Designing a minibinder against a DsrE family protein

The target is a DsrE family protein from a Nitrospirota bacterium, possibly a single domain of it: MKNILLVIDGPPDGKTAEKLRMGVGLTLDDGNKVSALLIDEGVFTASGLAREDRPDRPAWYEIDKHLEIFGDLNIDLIAHEPSVRGRDLRLDRFGIRLAVDKEVSLLLENADIVIT

The starting design is a 71-residue minibinder: SPRRVRVTARAESGEEVSVDTEVGETVEITVSGVTLRVRPDLLSDGEIYATVTADDPDDLDDVEVTAEIIN

In silico complex, binder last:
Amino acid sequence: MKNILLVIDGPPDGKTAEKLRMGVGLTLDDGNKVSALLIDEGVFTASGLAREDRPDRPAWYEIDKHLEIFGDLNIDLIAHEPSVRGRDLRLDRFGIRLAVDKEVSLLLENADIVIT
Amino acid sequence: SPRRVRVTARAESGEEVSVDTEVGETVEITVSGVTLRVRPDLLSDGEIYATVTADDPDDLDDVEVTAEIIN
Repeated sequence: MKNILLVIDGPPDGKTAEKLRMGVGLTLDDGNKVSALLIDEGVFTASGLAREDRPDRPAWYEIDKHLEIFGDLNIDLIAHEPSVRGRDLRLDRFGIRLAVDKEVSLLLENADIVIT
Repeated sequence: SPRRVRVTARAESGEEVSVDTEVGETVEITVSGVTLRVRPDLLSDGEIYATVTADDPDDLDDVEVTAEIIN
């Protein structure tokens, strides 16, 4: 069993979409456990539907589609609580869980592979 | 002065509605019978990211939203 942690630390753009798609693909190997951590500006990934008018948005529509299936694929979706609170966001979609700094540190330490 | 943002919603019909607000404030915009809730946030790179929601997410396919700083 390999614990794979996707770190999403930037806004919902093409790079974010690529990471989410990679995470879904990694679940094809039953030896992998995939988790996704939204931190810093990455917390915007789950705050609402992506907008077609962002300059680099061609993959943002797929962002929501990937997040919707995370539960079915047993991918844990985790948001850094201070990043969410500091931006006054409410994240109540996709089965997302909030994690405080200590829990985030443990996620990073326990991961066999961290994808940034 | 607080950072001011003009949020514009444009429907496929060509109808366009704008509302002026502040960074971090959620506003409602109704255009062509679709009601959107939009919150502009300022990113660290200086761009505005607009979080857009609707009671029916499928309604968002019919509307384009832009946001720009106006002060």

Its fourth and fifth strands supply most of the interface. Binder Asp41, Leu43 and Tyr49 gather around target Phe44, while binder Arg39, Ser44, Thr51 and Val52 hydrogen-bond to the target. All structures and effects described here come from prediction, and no binding was measured. Each round is compared with the baseline, the best design up to that point.

Round 1. The binder takes leucine in place of Asp41, which lies against target Phe44, and serine in place of Thr51, which hydrogen-bonds to target Ser47. The takeaway is that predicted binding deteriorates. No reliable pose emerges to show which mutation is responsible, and both are dropped.

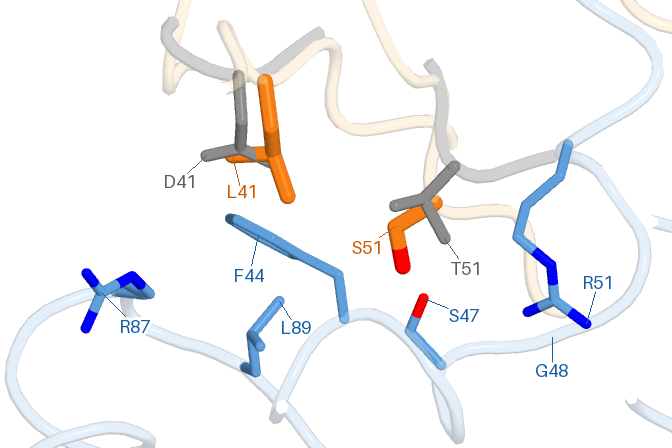
Positions 41 and 51 near target Phe44 and Ser47, with old side chains gray, new ones orange and target residues blue. Each close-up shows one of several predicted models, with close polar atoms joined by dashes; a bond that most other predictions lack is treated as absent in the text.

Round 2. Methionine goes in place of binder Ile48, a fifth-strand residue with no consistent target contact. What this does to modelled binding is strengthen it, and the mutation stays. Met48 has no consistent contact either, but the binder shifts: its Glu47 forms a salt bridge with target Arg57, and its Asp45 reaches target Pro11. Some packing on target Phe44 and Leu49 is lost. The benefit is probably indirect.

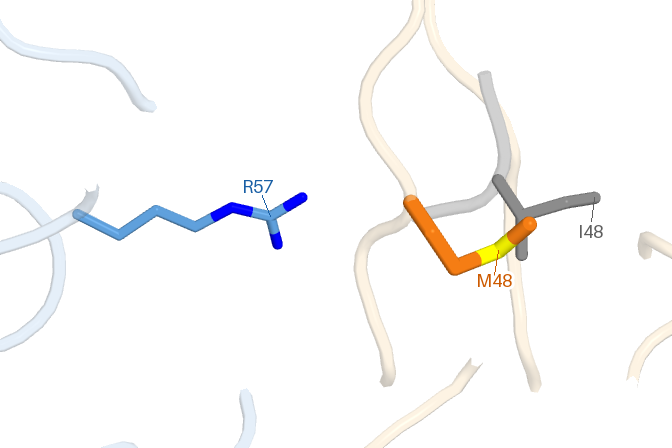
Methionine in place of Ile48, with target Arg57.

Round 3. Arginine goes in place of binder Glu64, on the sixth strand near the similarly charged target Asp53. Taken alone, this variant is expected to bind about as tightly as the baseline, which stands. Arg64 lies against target Arg51, apparently trading one charge repulsion for another.

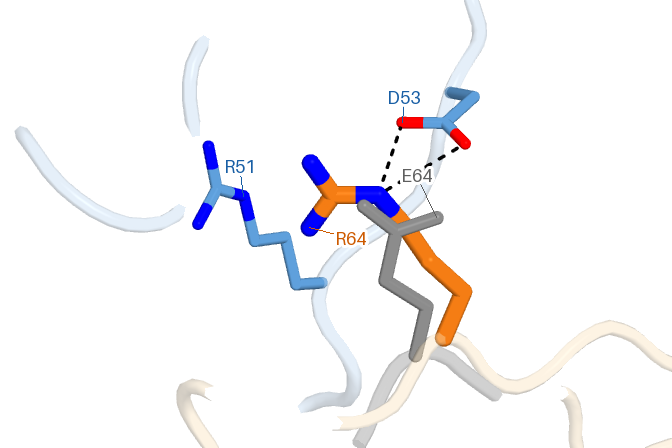
Arginine in place of Glu64, with target Arg51 and Asp53.

Round 4. Histidine goes in place of binder Leu43, which nestles against target Pro11, Glu41 and Phe44. Here predicted binding deteriorates sharply, with no dependable pose, and leucine stays. A rigid, polar ring probably suits this largely nonpolar patch poorly.

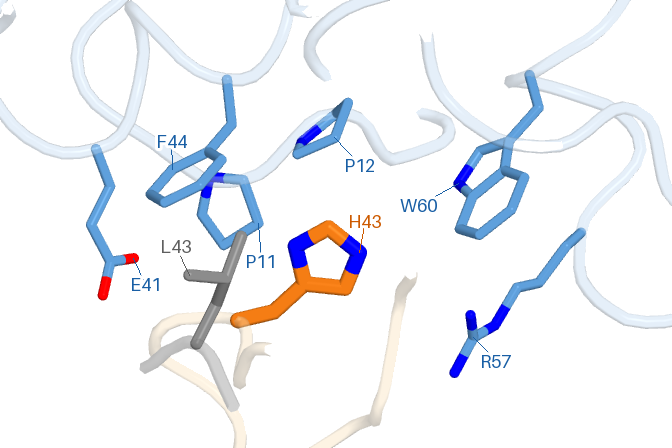
Histidine in place of Leu43, overlaid on the baseline pose with target Pro11, Glu41 and Phe44.

Round 5. Glutamate goes in place of binder Tyr49, which now touches target Pro11, Pro12, Leu49 and Trp60. The computed effect is to weaken binding greatly, so tyrosine stays. The pose is uncertain, but putting a charge where a ring covered nonpolar surface is likely costly.

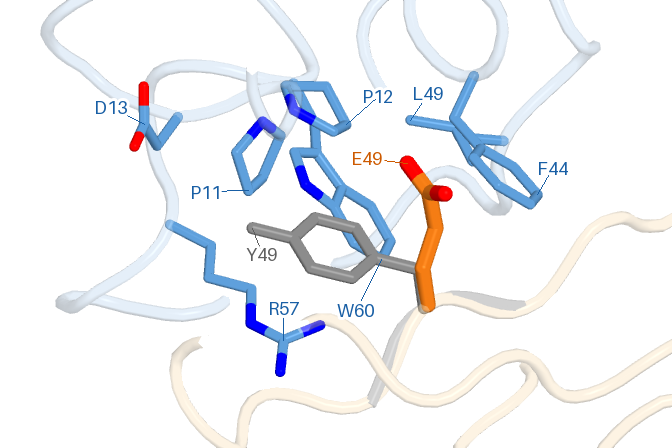
Glutamate in place of Tyr49, overlaid on the baseline pose with target Pro11, Pro12, Leu49 and Trp60.

Round 6. Methionine goes in place of binder Leu43, against target Pro11, Glu41 and Phe44. This variant is predicted to bind more tightly and becomes the baseline. Met43 keeps those contacts and adds target Pro12, plausibly through its longer, flexible chain. Elsewhere, binder Asp61 pairs with target Arg51, and binder Val65 meets target Ala50.

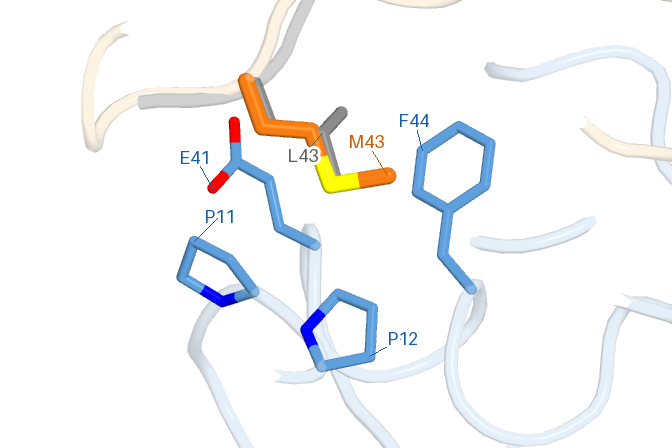
Methionine in place of Leu43, with target Pro11, Pro12, Glu41 and Phe44.

Round 7. Aspartate goes in place of binder Glu64, near target Asp53. The takeaway is a steep fall in modelled binding, and glutamate stays. Asp64 sits near target Glu52, and the new Asp61 and Val65 contacts vanish. Since glutamate and arginine fare alike here, side-chain length or strand-forming tendency may matter more than charge.

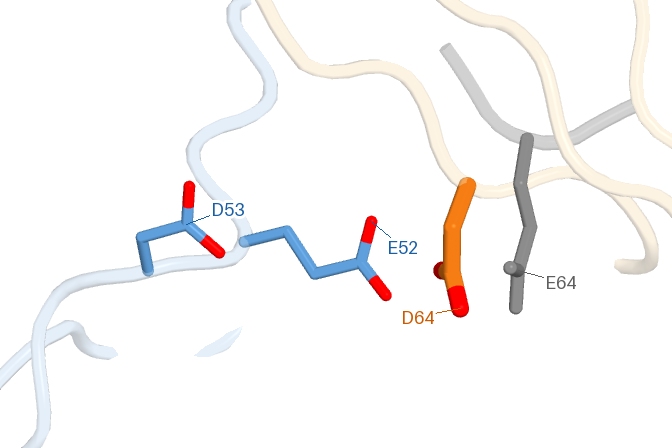
Aspartate in place of Glu64, with target Glu52 and Asp53.

Round 8. Lysine goes in place of binder Glu47, the salt-bridge partner of target Arg57. What this does to predicted binding is weaken it, and it is discarded. Lys47 only grazes target Glu52, and binder Val52 loses its backbone bond to target Gly48. Reversing the charge probably unsettles the strand by removing its tie to Arg57.

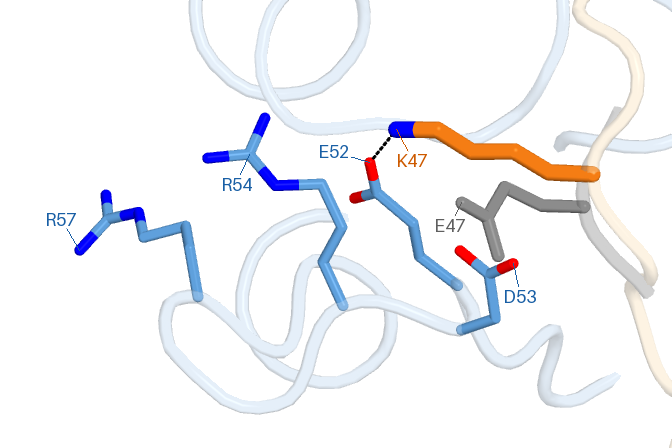
Lysine in place of Glu47, with target Glu52, Arg54 and Arg57.

Round 9. The binder takes serine in place of Thr51, bonded to target Ser47, and alanine in place of Val52, which touches target Ala50 and bonds to Gly48 through the backbone. This variant is expected to bind more tightly, and both mutations carry forward. The smaller residues keep these contacts, perhaps letting the strand settle more comfortably, though neither earns separate credit. Serine's acceptability here casts suspicion on Leu41 in round 1.

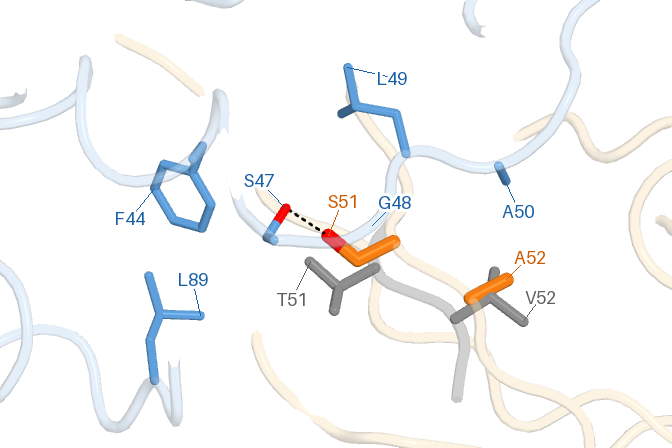
Serine in place of Thr51 and alanine in place of Val52, with target Ser47, Gly48 and Ala50.

Round 10. The binder takes arginine in place of loop residue Ser44, hydrogen-bonded to target Glu41, and lysine in place of helix residue Asp61, which touches target Trp60 and bonds to Arg51 through the backbone. Computed binding deteriorates severely, with no trustworthy pose, and both are dropped. Arginine may crowd the loop, or lysine may repel target Arg51.

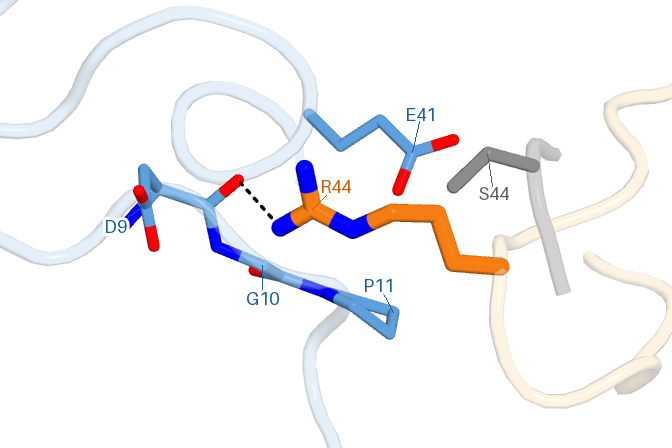
Arginine in place of Ser44, with target Pro11 and Glu41.

Round 11. The binder takes asparagine in place of Ser44, phenylalanine in place of Asp45, serine in place of Tyr49 and leucine in place of Ala52. The old residues contact, respectively, target Glu41, Pro11, the Pro11–Pro12 pair with Arg57, and Gly48 with Ala50. Together the mutations greatly weaken predicted binding, and none is kept. No credible pose results; losing the tyrosine ring is one possible cause among several.

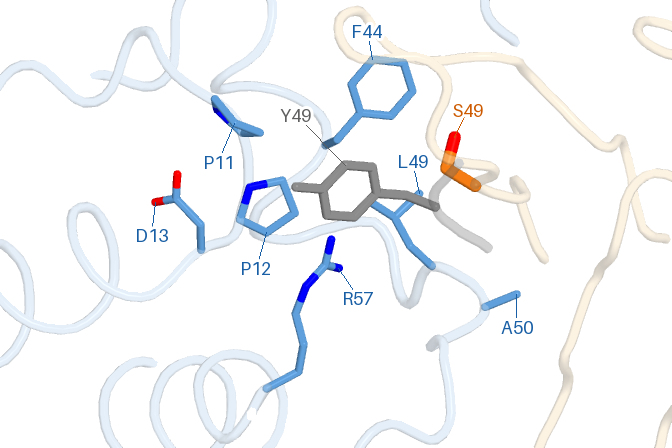
Serine in place of Tyr49, with target Pro11, Pro12 and Arg57.

Round 12. Phenylalanine goes in place of binder Tyr49, which rests on target Pro11, Pro12 and Arg57. Taken alone, this variant is predicted to bind far less tightly, so tyrosine stays. Phe49 retains only Pro12, and binder Met43 and Asp45 also lose proline contacts. The hydroxyl may help position the ring, although no hydrogen bond is seen that would explain this.

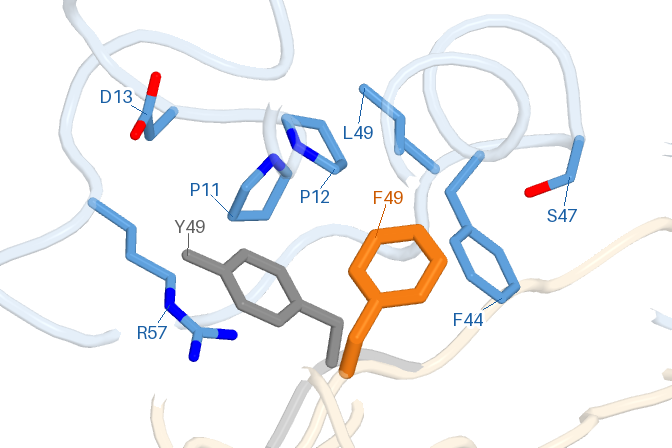
Phenylalanine in place of Tyr49, with target Pro11, Pro12 and Arg57.

Round 13. The binder takes arginine in place of Gly24, leucine in place of Met43, leucine in place of Ala50 and arginine in place of Glu64. Gly24 is a loop residue without a lasting contact, Met43 covers target Pro11, Pro12, Glu41 and Phe44, Ala50 pairs backbones with target Ala50, and Glu64 abuts target Asp53. The takeaway is improved predicted binding, and all carry forward. Arg24 forms a salt bridge with target Asp88 and bonds to the Arg87 backbone. Leu43 gives up Pro12, Leu50 keeps the pairing, and Arg64 touches target Arg51 and Asp53. Arg24 is an attractive explanation, but it is not tested alone.

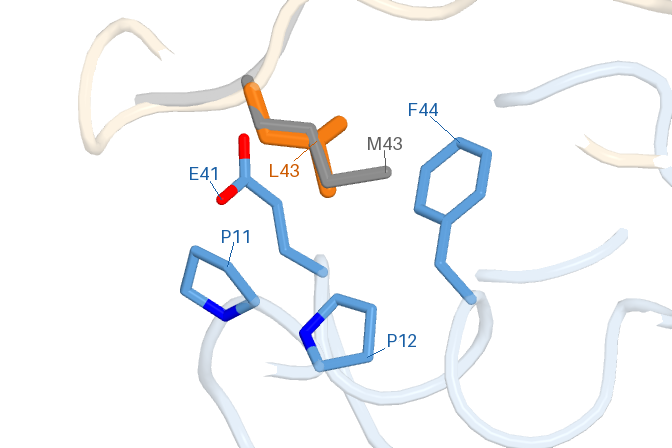
Leucine in place of Met43, with target Pro11, Pro12, Glu41 and Phe44.

Round 14. The binder takes histidine in place of Ser51, glutamine in place of Thr53, glutamate in place of Val63 and asparagine in place of Thr66. Ser51 bonds to target Ser47, Thr53 has no regular partner, Val63 brushes target Arg51, and Thr66 touches target Asp53. The combination weakens modelled binding drastically and is discarded. With no reliable pose, crowding by histidine where serine and threonine fit is only a guess.

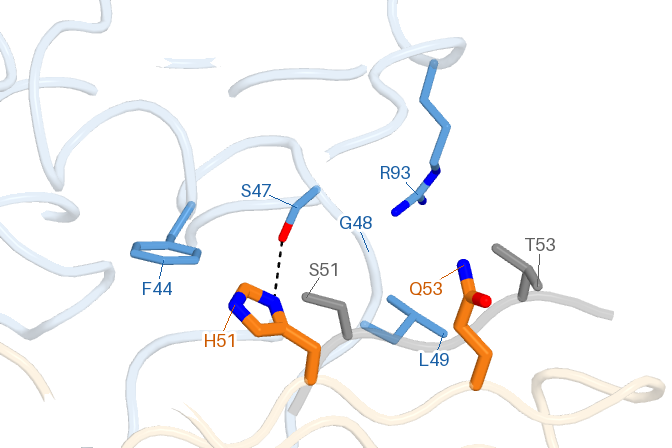
Histidine in place of Ser51 and glutamine in place of Thr53, with target Ser47, Gly48 and Arg93.

Round 15. Valine goes in place of binder Leu50, whose backbone pairs with target Ala50. This variant is expected to bind much less tightly, and leucine stays. Val50 only skims target Leu49 and Ala50, and the binder shifts, breaking the bonds from its Arg24 and Arg39 to the target's Arg87 and Asp88 backbones. Alanine and leucine both support the pairing, so valine's branching beside the backbone may be the obstacle.

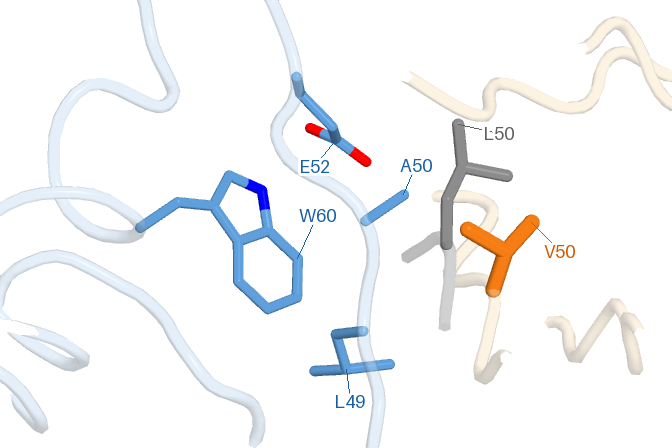
Valine in place of Leu50, with target Leu49 and Ala50.

Round 16. The binder takes alanine in place of Arg24, which engages target Arg87 and Asp88, and histidine in place of Tyr49, which touches target Pro11, Pro12 and Trp60. Predicted binding falls steeply, and both are dropped. Ala24 loses its hold, His49 moves to target Phe44 and Ser47, and the backbone bonds of binder residues 48, 50 and 52 disappear. Either mutation could contribute.

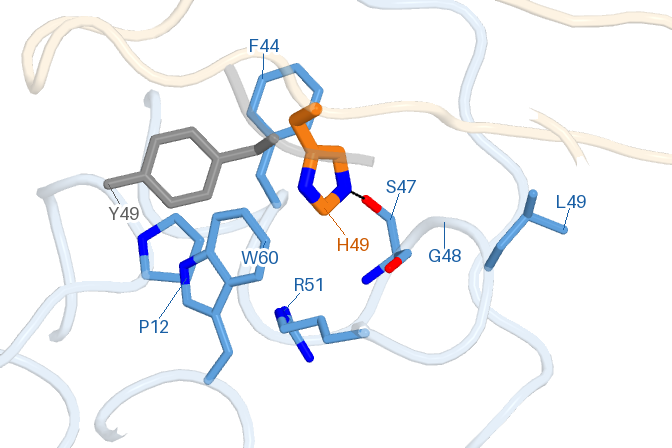
Histidine in place of Tyr49, with target Pro12, Phe44, Ser47 and Trp60.

The best design is that of round 13: SPRRVRVTARAESGEEVSVDTEVRETVEITVSGVTLRVRPDLLSDGEMYLSATADDPDDLDDVRVTAEIIN

It differs from the start at Arg24, Met48, Leu50, Ser51, Ala52 and Arg64. It is predicted to bind far better, with a confidently modelled interface.

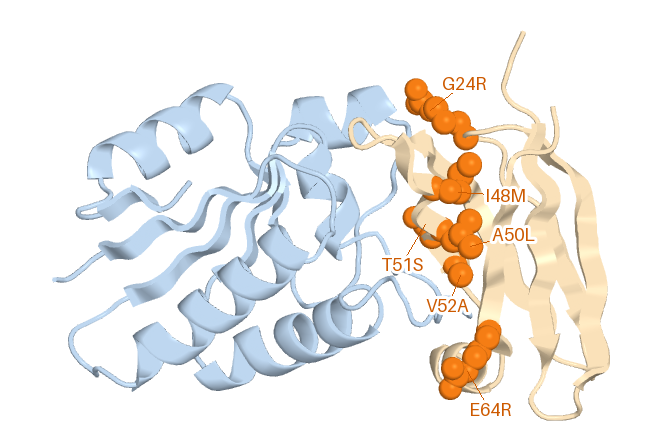
The final complex, with target pale blue, binder pale orange and side chains that differ from the start as orange spheres.

The predictions favor a binder that covers target Pro11, Pro12, Phe44 and Trp60 with leucine or methionine at position 43 and tyrosine at 49. Its fifth strand should pair with the target backbone at Gly48 and Ala50, using methionine at 48, leucine or alanine at 50, and small residues at 51 and 52, with a hydroxyl for target Ser47. Around that core, the preferred design has Glu47 facing target Arg54 and Arg57, Ser44 bonded to target Glu41, Asp61 paired with target Arg51, and arginines at 24 and 39 holding target Arg87 and Asp88, though only Glu47 is tested singly. The predictions argue against histidine at 43, lysine at 47, valine at 50, aspartate at 64 and replacing Tyr49, even with phenylalanine.